# Fitting a minibinder to a Bacillales N-acetyltransferase

A proline at the start of a helix marks the binding site on this N-acetyltransferase from Bacillales, beside a stretch of strands and loops. An 80-residue helical minibinder lies across it. All structures and outcomes here come from computation, not experiment.

Target sequence: MEIKQTVNKFYVGEESQPSAEITFVPAGDQRFIIDHTFVSDDLRGQGMGLQLVERVVQHAREQGKMIVPLCPFAKKTIDQHQHLQDVLVK

Starting binder: PISFLEAAQIPPYRDFRRRFIGAVKAEDLDGMAATIADLRRYVAENPEADDAEQLRMLAENYGHAYLLLRGDAERRRLLQ

Backbone model:
């Protein structure tokens, strides 16, 4: 499954009705807020949620920004994977 | 038991998320604080709901973001 990008989201499937997505918004000039993570039932159990969080983390690294996860799934995912925590605002 | 991804699809969660992110985009610190207060009250009034843990975590995450953004606004005020 190819992860695609628009301005403020990464997604799988159709842009208008994605099978999975993670949305983020700028929060000042040094941070992204992770707003929402959605994974359809069809994609559950395949690590898609983790892959989407990883893509936002990689995007933050490329932009030199830190992440504030609002979404409990994203927060828990980052807390459980030490290699993703370099971008987490403490 | 309901997963974090499932909880994100139900009306209480979606409604609070819409309110909070709307306030963030508008730089509305009072709106953020009001949303957090309402969310904490909802959780306190519904401690046995299937999504109570997820909503409690949502409130914690919103509180942290609010404090960071409030700090940003104060720093901008002091530096002008």
């Amino acid at each position: 499954m190819e992860i695609k990008q628009t301005v403020n989201k990464f997604y799988v499937g159709e842009e208008s009705q994605p099978s999975a997505e993670i949305t983020f918004v700028p929060a000042g000039d040094q941070r992204f807020i992770i707003d929402h993570t959605f994974v359809s039932d069809d994609l559950r159990g395949q690590g898609m949620g983790l892959q989407l969080v990883e893509r936002v983390v990689q995007h933050a690294r490329e932009q030199g920004k830190m992440i504030v996860p609002l979404c409990p799934f994203a927060k828990k995912t980052i807390d459980q994977h030490q290699h993703l925590q370099d971008v987490l605002v403490k | 038991p309901i997963s974090f991804l499932e909880a994100a699809q139900i009306p209480p969660y979606r409604d609070f998320r819409r309110r909070f992110i709307g306030a963030v985009k508008a730089e509305d610190l009072d709106g953020m604080a009001a949303t957090i207060a309402d969310l904490r009250r909802y959780v306190a009034e519904n401690p046995e709901a299937d999504d109570a843990e997820q909503l409690r975590m949502l409130a914690e995450n919103y509180g942290h973001a609010y404090l960071l953004l409030r700090g940003d606004a104060e720093r901008r005020r002091l530096l002008q």

Every mutation is in the binder, and each design is compared with its parent, the best design so far.

## 1. H64F

Binder H64, in helix 4, touches target V89 and hydrogen-bonds to the backbone of K90. How should H64F rank against the parent?

Predicted binding is about level, so the parent stays. F64 packs against both residues, perhaps making up for the lost hydrogen bond.

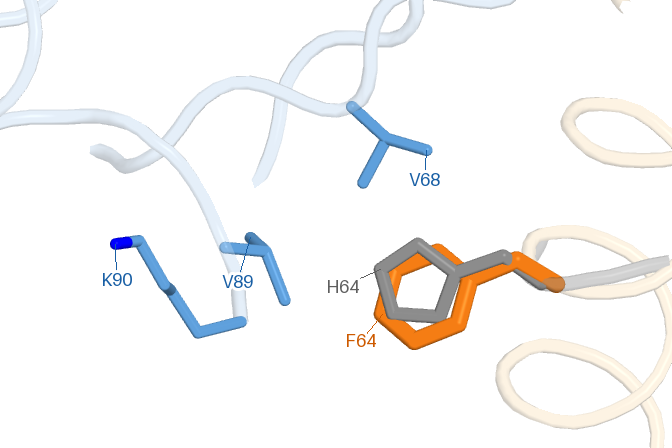
H64F beside target V68, V89 and K90, with the old side chain gray, the new one orange and target residues blue. Only one of the repeated predictions is pictured each time, with dashes for its possible hydrogen bonds; the text follows the consensus of the predictions, so the two can differ.

## 2. F4D

Binder F4, in helix 1, rests on target P72, F73 and K76. Would F4D strengthen the grip?

Yes, predicted binding improves, and this becomes the parent. D4 keeps those neighbors and adds a salt bridge to K76, a charge pairing that likely explains the gain.

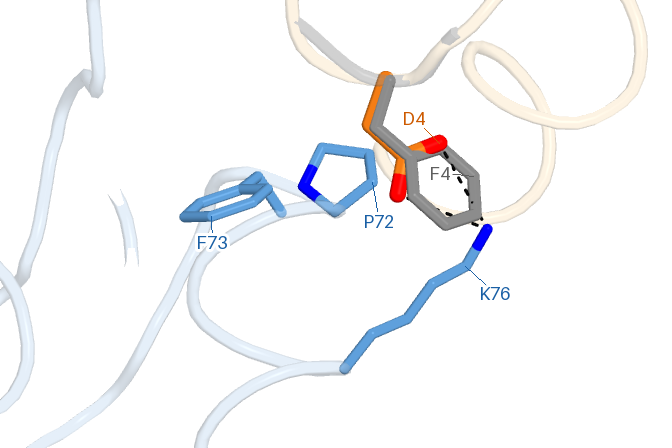
F4D beside target P72, F73 and K76.

## 3. L5M+M57Q+Y62H+L69F

Binder L5 touches target T37, V39 and F73. In helix 4, M57 meets target P72 and K76, Y62 meets L70, and L69 meets A27. Does L5M+M57Q+Y62H+L69F retain, exceed or fall short of the parent's binding?

It is predicted to fall short. M5 adds target F38, Q57 hydrogen-bonds to K76, H62 stays on L70 and F69 adds I33. Binder D4 and H64 lose their packing on P72 and V89, respectively, but no single mutation can be blamed.

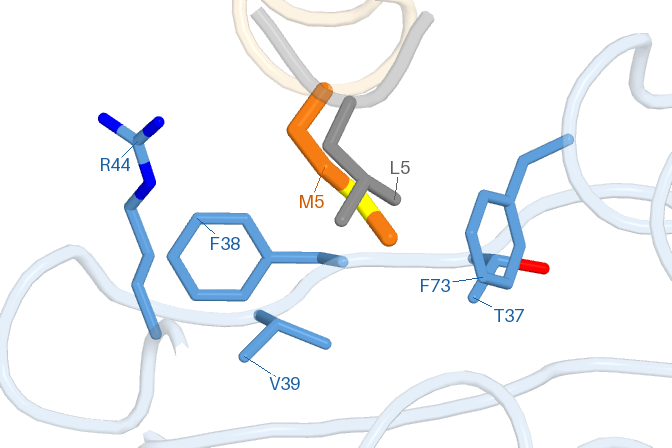
L5M beside target T37, F38, V39, R44 and F73.

## 4. L5A+F20Y+M57L+L58I

Besides L5 and M57, this changes binder F20, in helix 2 against target L70, and L58, which grazes L70, C71 and P72. Where should L5A+F20Y+M57L+L58I rank?

Far below the parent in predicted binding. Y20 keeps target L70 and I58 meets P72, but A5 and L57 hold no steady contact, and the D4 salt bridge disappears. Helix 1 probably loses its footing.

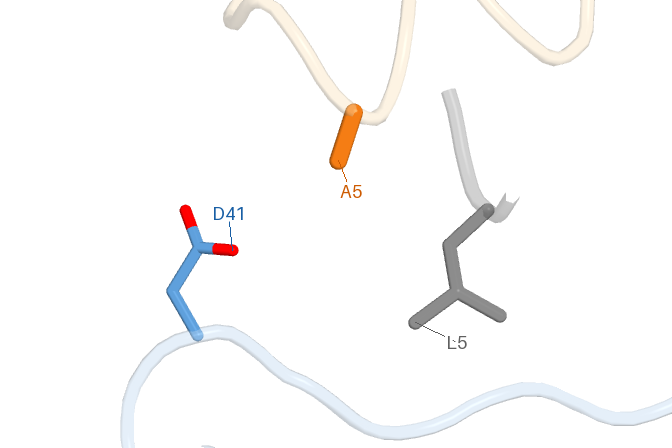
L5A with target D41, the old binder overlaid on the new pose.

## 5. L5M+E6M+I21M+L68F

Binder L5 sits on target T37, V39 and F73, E6 brushes R44, I21 touches D35, and L68 lies against R31 and V89. Would L5M+E6M+I21M+L68F tighten the grip?

No, the modelled grip is much weaker. M5 adds target F38, M6 has no steady partner, M21 adds V25 and I33, and F68 trades R31 for K90. Binder R17 loses its salt bridge to target D35, which may outweigh the added packing.

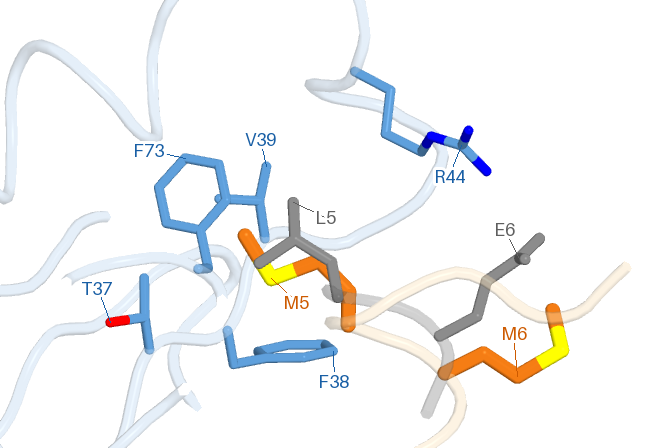
L5M+E6M beside target T37, F38, V39, R44 and F73.

## 6. I21F

Binder I21, in helix 2, touches target D35. Does I21F keep, beat or fall short of the parent's binding?

It falls short in the prediction. The ring reaches target V25, I33, D35 and L70, yet binder R17 loses its bridge to D35 and V24 leaves I33. Its rigid bulk may crowd these neighbors out.

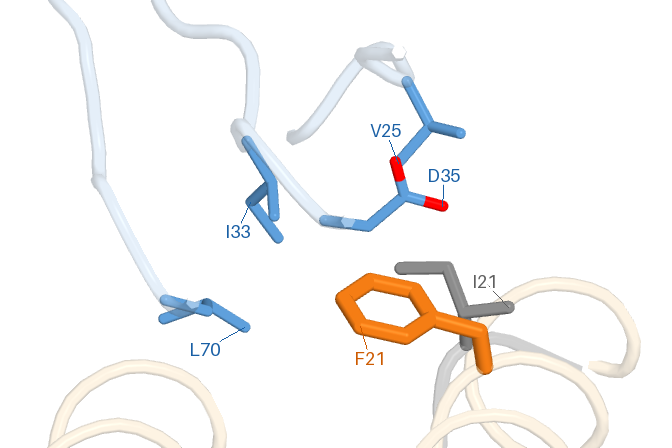
I21F beside target V25, I33, D35 and L70.

## 7. D72N

Binder D72, in helix 4, forms a salt bridge with target R31. How should D72N rank?

Below the parent in predicted binding. N72 only grazes R31, and binder L68 also loses that contact. Asparagine is similar in size but neutral, so the charge seems to matter.

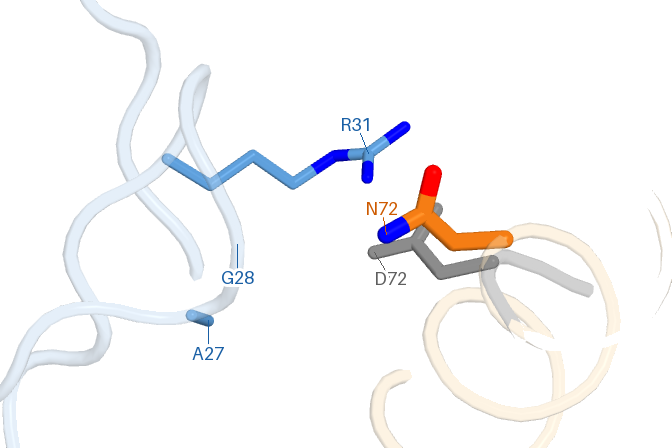
D72N beside target A27, G28 and R31.

## 8. R17K

Binder R17, in helix 2, lies against target D35 and H36 and forms a salt bridge with D35. Would R17K strengthen binding?

No, predicted binding drops sharply. K17 keeps the charge but only hydrogen-bonds to H36. Arginine's longer reach and flat guanidinium group probably suit the aspartate better.

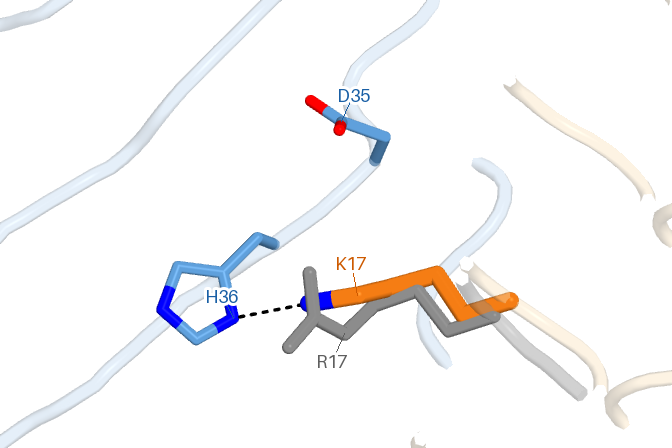
R17K beside target D35 and H36.

## 9. D4F+Q54F+N61L+H64A

Binder D4 pairs with target K76, Q54 skims P72, and N61 and H64 hydrogen-bond to the backbones of L70 and K90, respectively. Does D4F+Q54F+N61L+H64A retain, exceed or fall short of the parent's binding?

It roughly retains predicted binding, and the parent stays. The salt bridge and both hydrogen bonds go, but F54 packs on target P72 and L61 on L70, P72 and K75. This packing, plus new hydrogen bonds from binder L5 and Y13, may compensate.

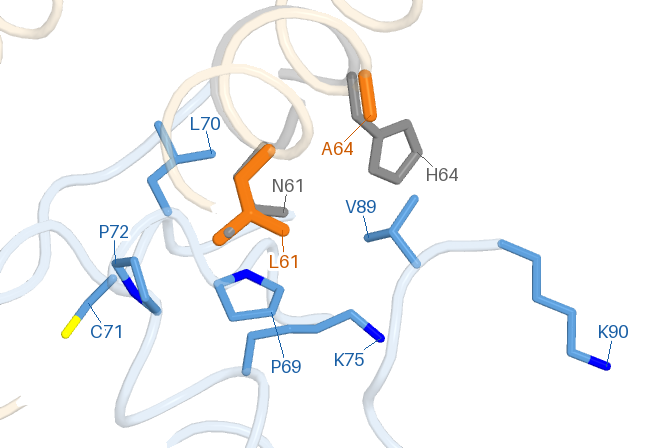
N61L+H64A beside target P69, L70, C71, P72, K75, V89 and K90.

## 10. I10R+R14Q+I21M+H64F

Binder I10, in a loop, and R14, in helix 2, have no steady partners. I21 touches target D35, and H64 meets V89 and K90. How should I10R+R14Q+I21M+H64F rank?

Above the parent in predicted binding, so it takes over. R10 stays free, Q14 grazes target H36, F64 covers V89 and K90, and M21 spans V25, I33 and D35, this time with the R17 bridge intact. Flexible methionine may fit where phenylalanine crowds, though its contribution is not isolated.

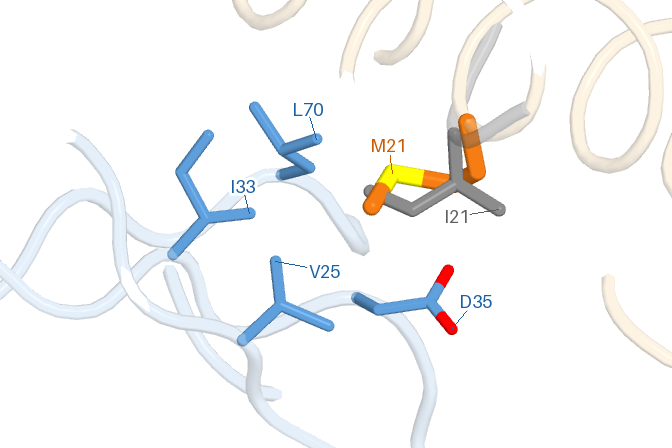
I21M beside target V25, I33, D35 and L70.

## 11. R10S+Q14E+M21I+F64R

Binder R10 is free, Q14 grazes target H36, M21 spans V25, I33 and D35, and F64 covers V89 and K90. Would R10S+Q14E+M21I+F64R improve the grip?

No, the predicted grip weakens. S10 and E14 change little locally, but I21 misses target I33, and R64 gives up its packing and sits near K75, a like charge. Binder D4 also loses packing. Repulsion and looser fit may both contribute.

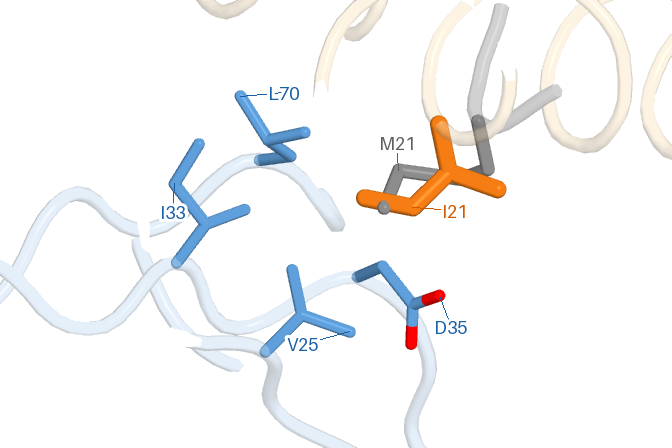
M21I beside target V25, I33, D35 and L70.

## 12. E53D

Binder E53, in helix 4, lightly brushes target K76. Does E53D match, exceed or fall short of the parent?

It about matches the parent's computed binding and is not adopted. The shorter D53 has no steady contact, suggesting that this position contributes little.

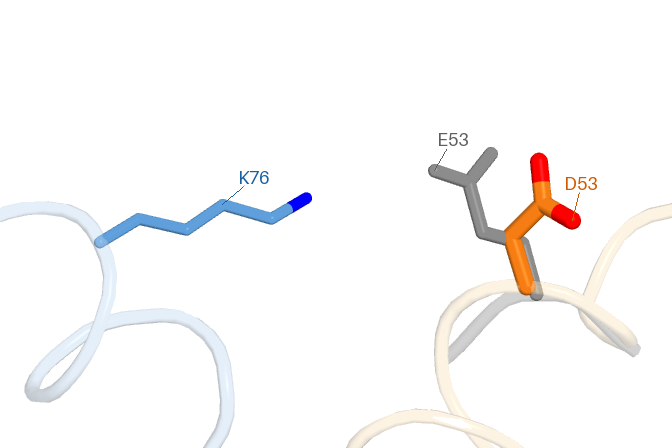
E53D beside target K76.

## 13. A65G

Binder A65, in helix 4, only skims target V68 and L70. Where should A65G rank?

About level in predicted binding, leaving the parent in place. G65 skims the same residues, so the methyl group apparently adds little.

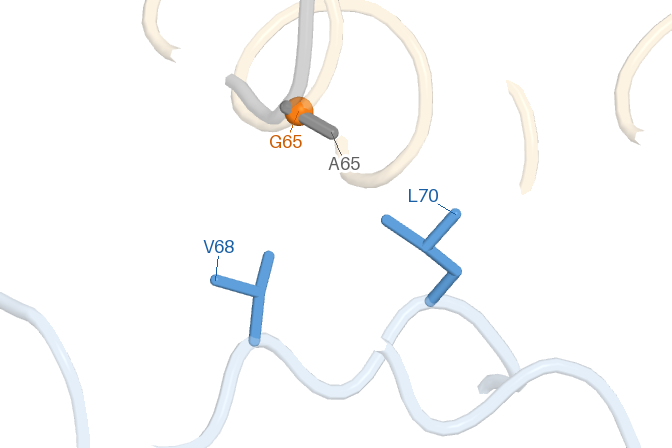
A65G beside target V68 and L70.

## 14. A65E

Binder A65 again starts in faint contact with target V68 and L70. Would A65E strengthen the grip?

No, predicted binding stays roughly where it was, and the parent stands. E65 forms a salt bridge with target R31 and packs on I33 and L70. Lost packing by binder M21 and L68, or the cost of stripping water from a carboxylate, may cancel the benefit.

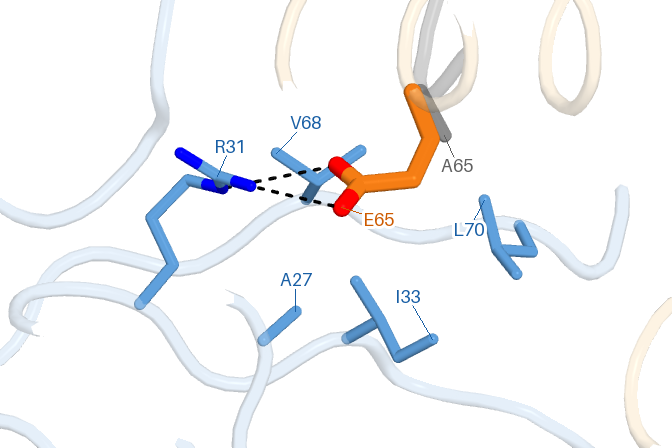
A65E beside target A27, R31, I33, V68 and L70.

## 15. Q14L+F20Y+N61S+L68V

Binder Q14 grazes target H36, F20 and N61 hold L70, and L68 touches R31, V68 and V89. Does Q14L+F20Y+N61S+L68V retain, exceed or fall short of the parent's binding?

It falls far short in the prediction. L14 and Y20 keep the old contacts, but S61 loses the hydrogen bond to target L70, and V68 reaches only target R31. The shorter side chains plausibly loosen helix 4, although F20Y appears in another steep decline and may share the blame.

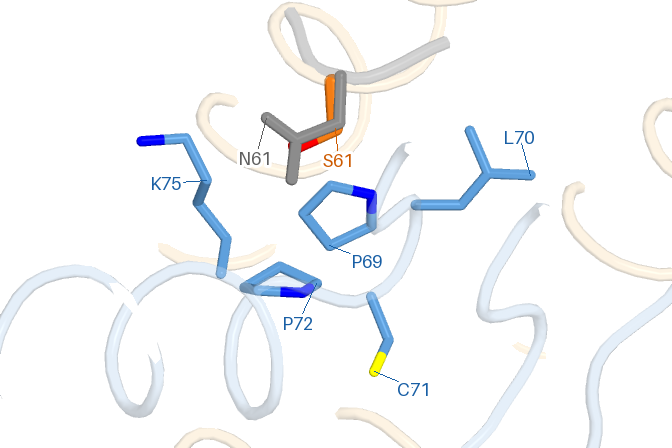
N61S beside target P69, L70, C71, P72 and K75.

## 16. D4E+L5E+Y13Q+M57Q

Binder D4 pairs with target K76, L5 covers T37, V39 and F73, Y13 touches P72, and M57 spans P72, K75 and K76. How should D4E+L5E+Y13Q+M57Q rank?

Below the parent in predicted binding. E4 keeps the salt bridge and Q13 stays on target P72, but E5 retains only F73, and Q57 only P72. Polar side chains probably cover this largely nonpolar surface poorly.

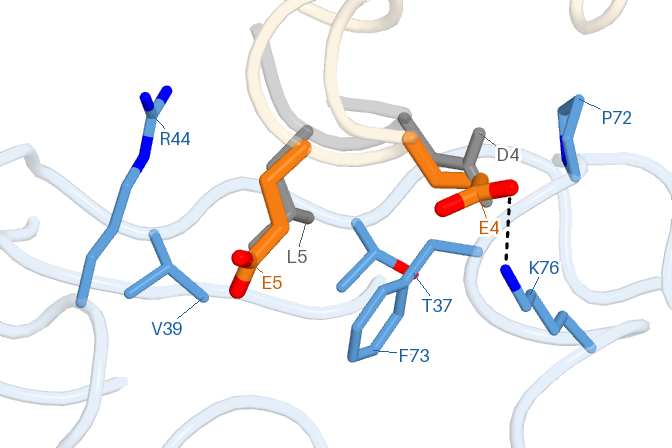
D4E+L5E beside target T37, V39, R44, P72, F73 and K76.

## What this target wants

The best is design 10, carrying F4D+I10R+R14Q+I21M+H64F. Its modelled interface is confident, and its predicted binding is far better than the start's.

Final binder: PISDLEAAQRPPYQDFRRRFMGAVKAEDLDGMAATIADLRRYVAENPEADDAEQLRMLAENYGFAYLLLRGDAERRRLLQ

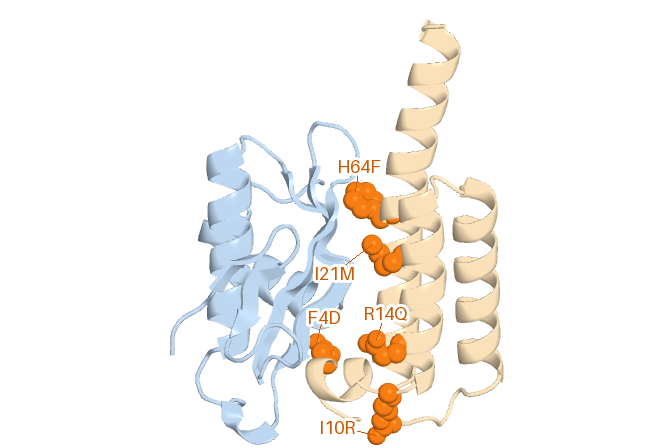
The final complex, with the target pale blue, the binder pale orange and side chains that differ from the start as orange spheres.

The predictions favor three charge pairs, each supported by a single mutation: binder D4 with target K76, arginine specifically at 17 with target D35, and binder D72 with target R31.

Around these, they favor largely nonpolar packing, though the evidence comes mostly from combined mutations. Binder L5 covers target V39 and F73, Y13 and M57 meet P72, F20 and Y62 meet L70, M21 spans V25 and I33, and F64 and L68 flank V89. Position 61 seems to need either asparagine's hydrogen bond to the L70 backbone or leucine's broader packing. Positions 53 and 65 tolerate the changes tried.

The predictions argue against lysine at 17, phenylalanine at 21 and a neutral amide at 72. Less certainly, they disfavor small or charged residues at 5, tyrosine at 20, arginine at 64 and a shorter side chain at 68.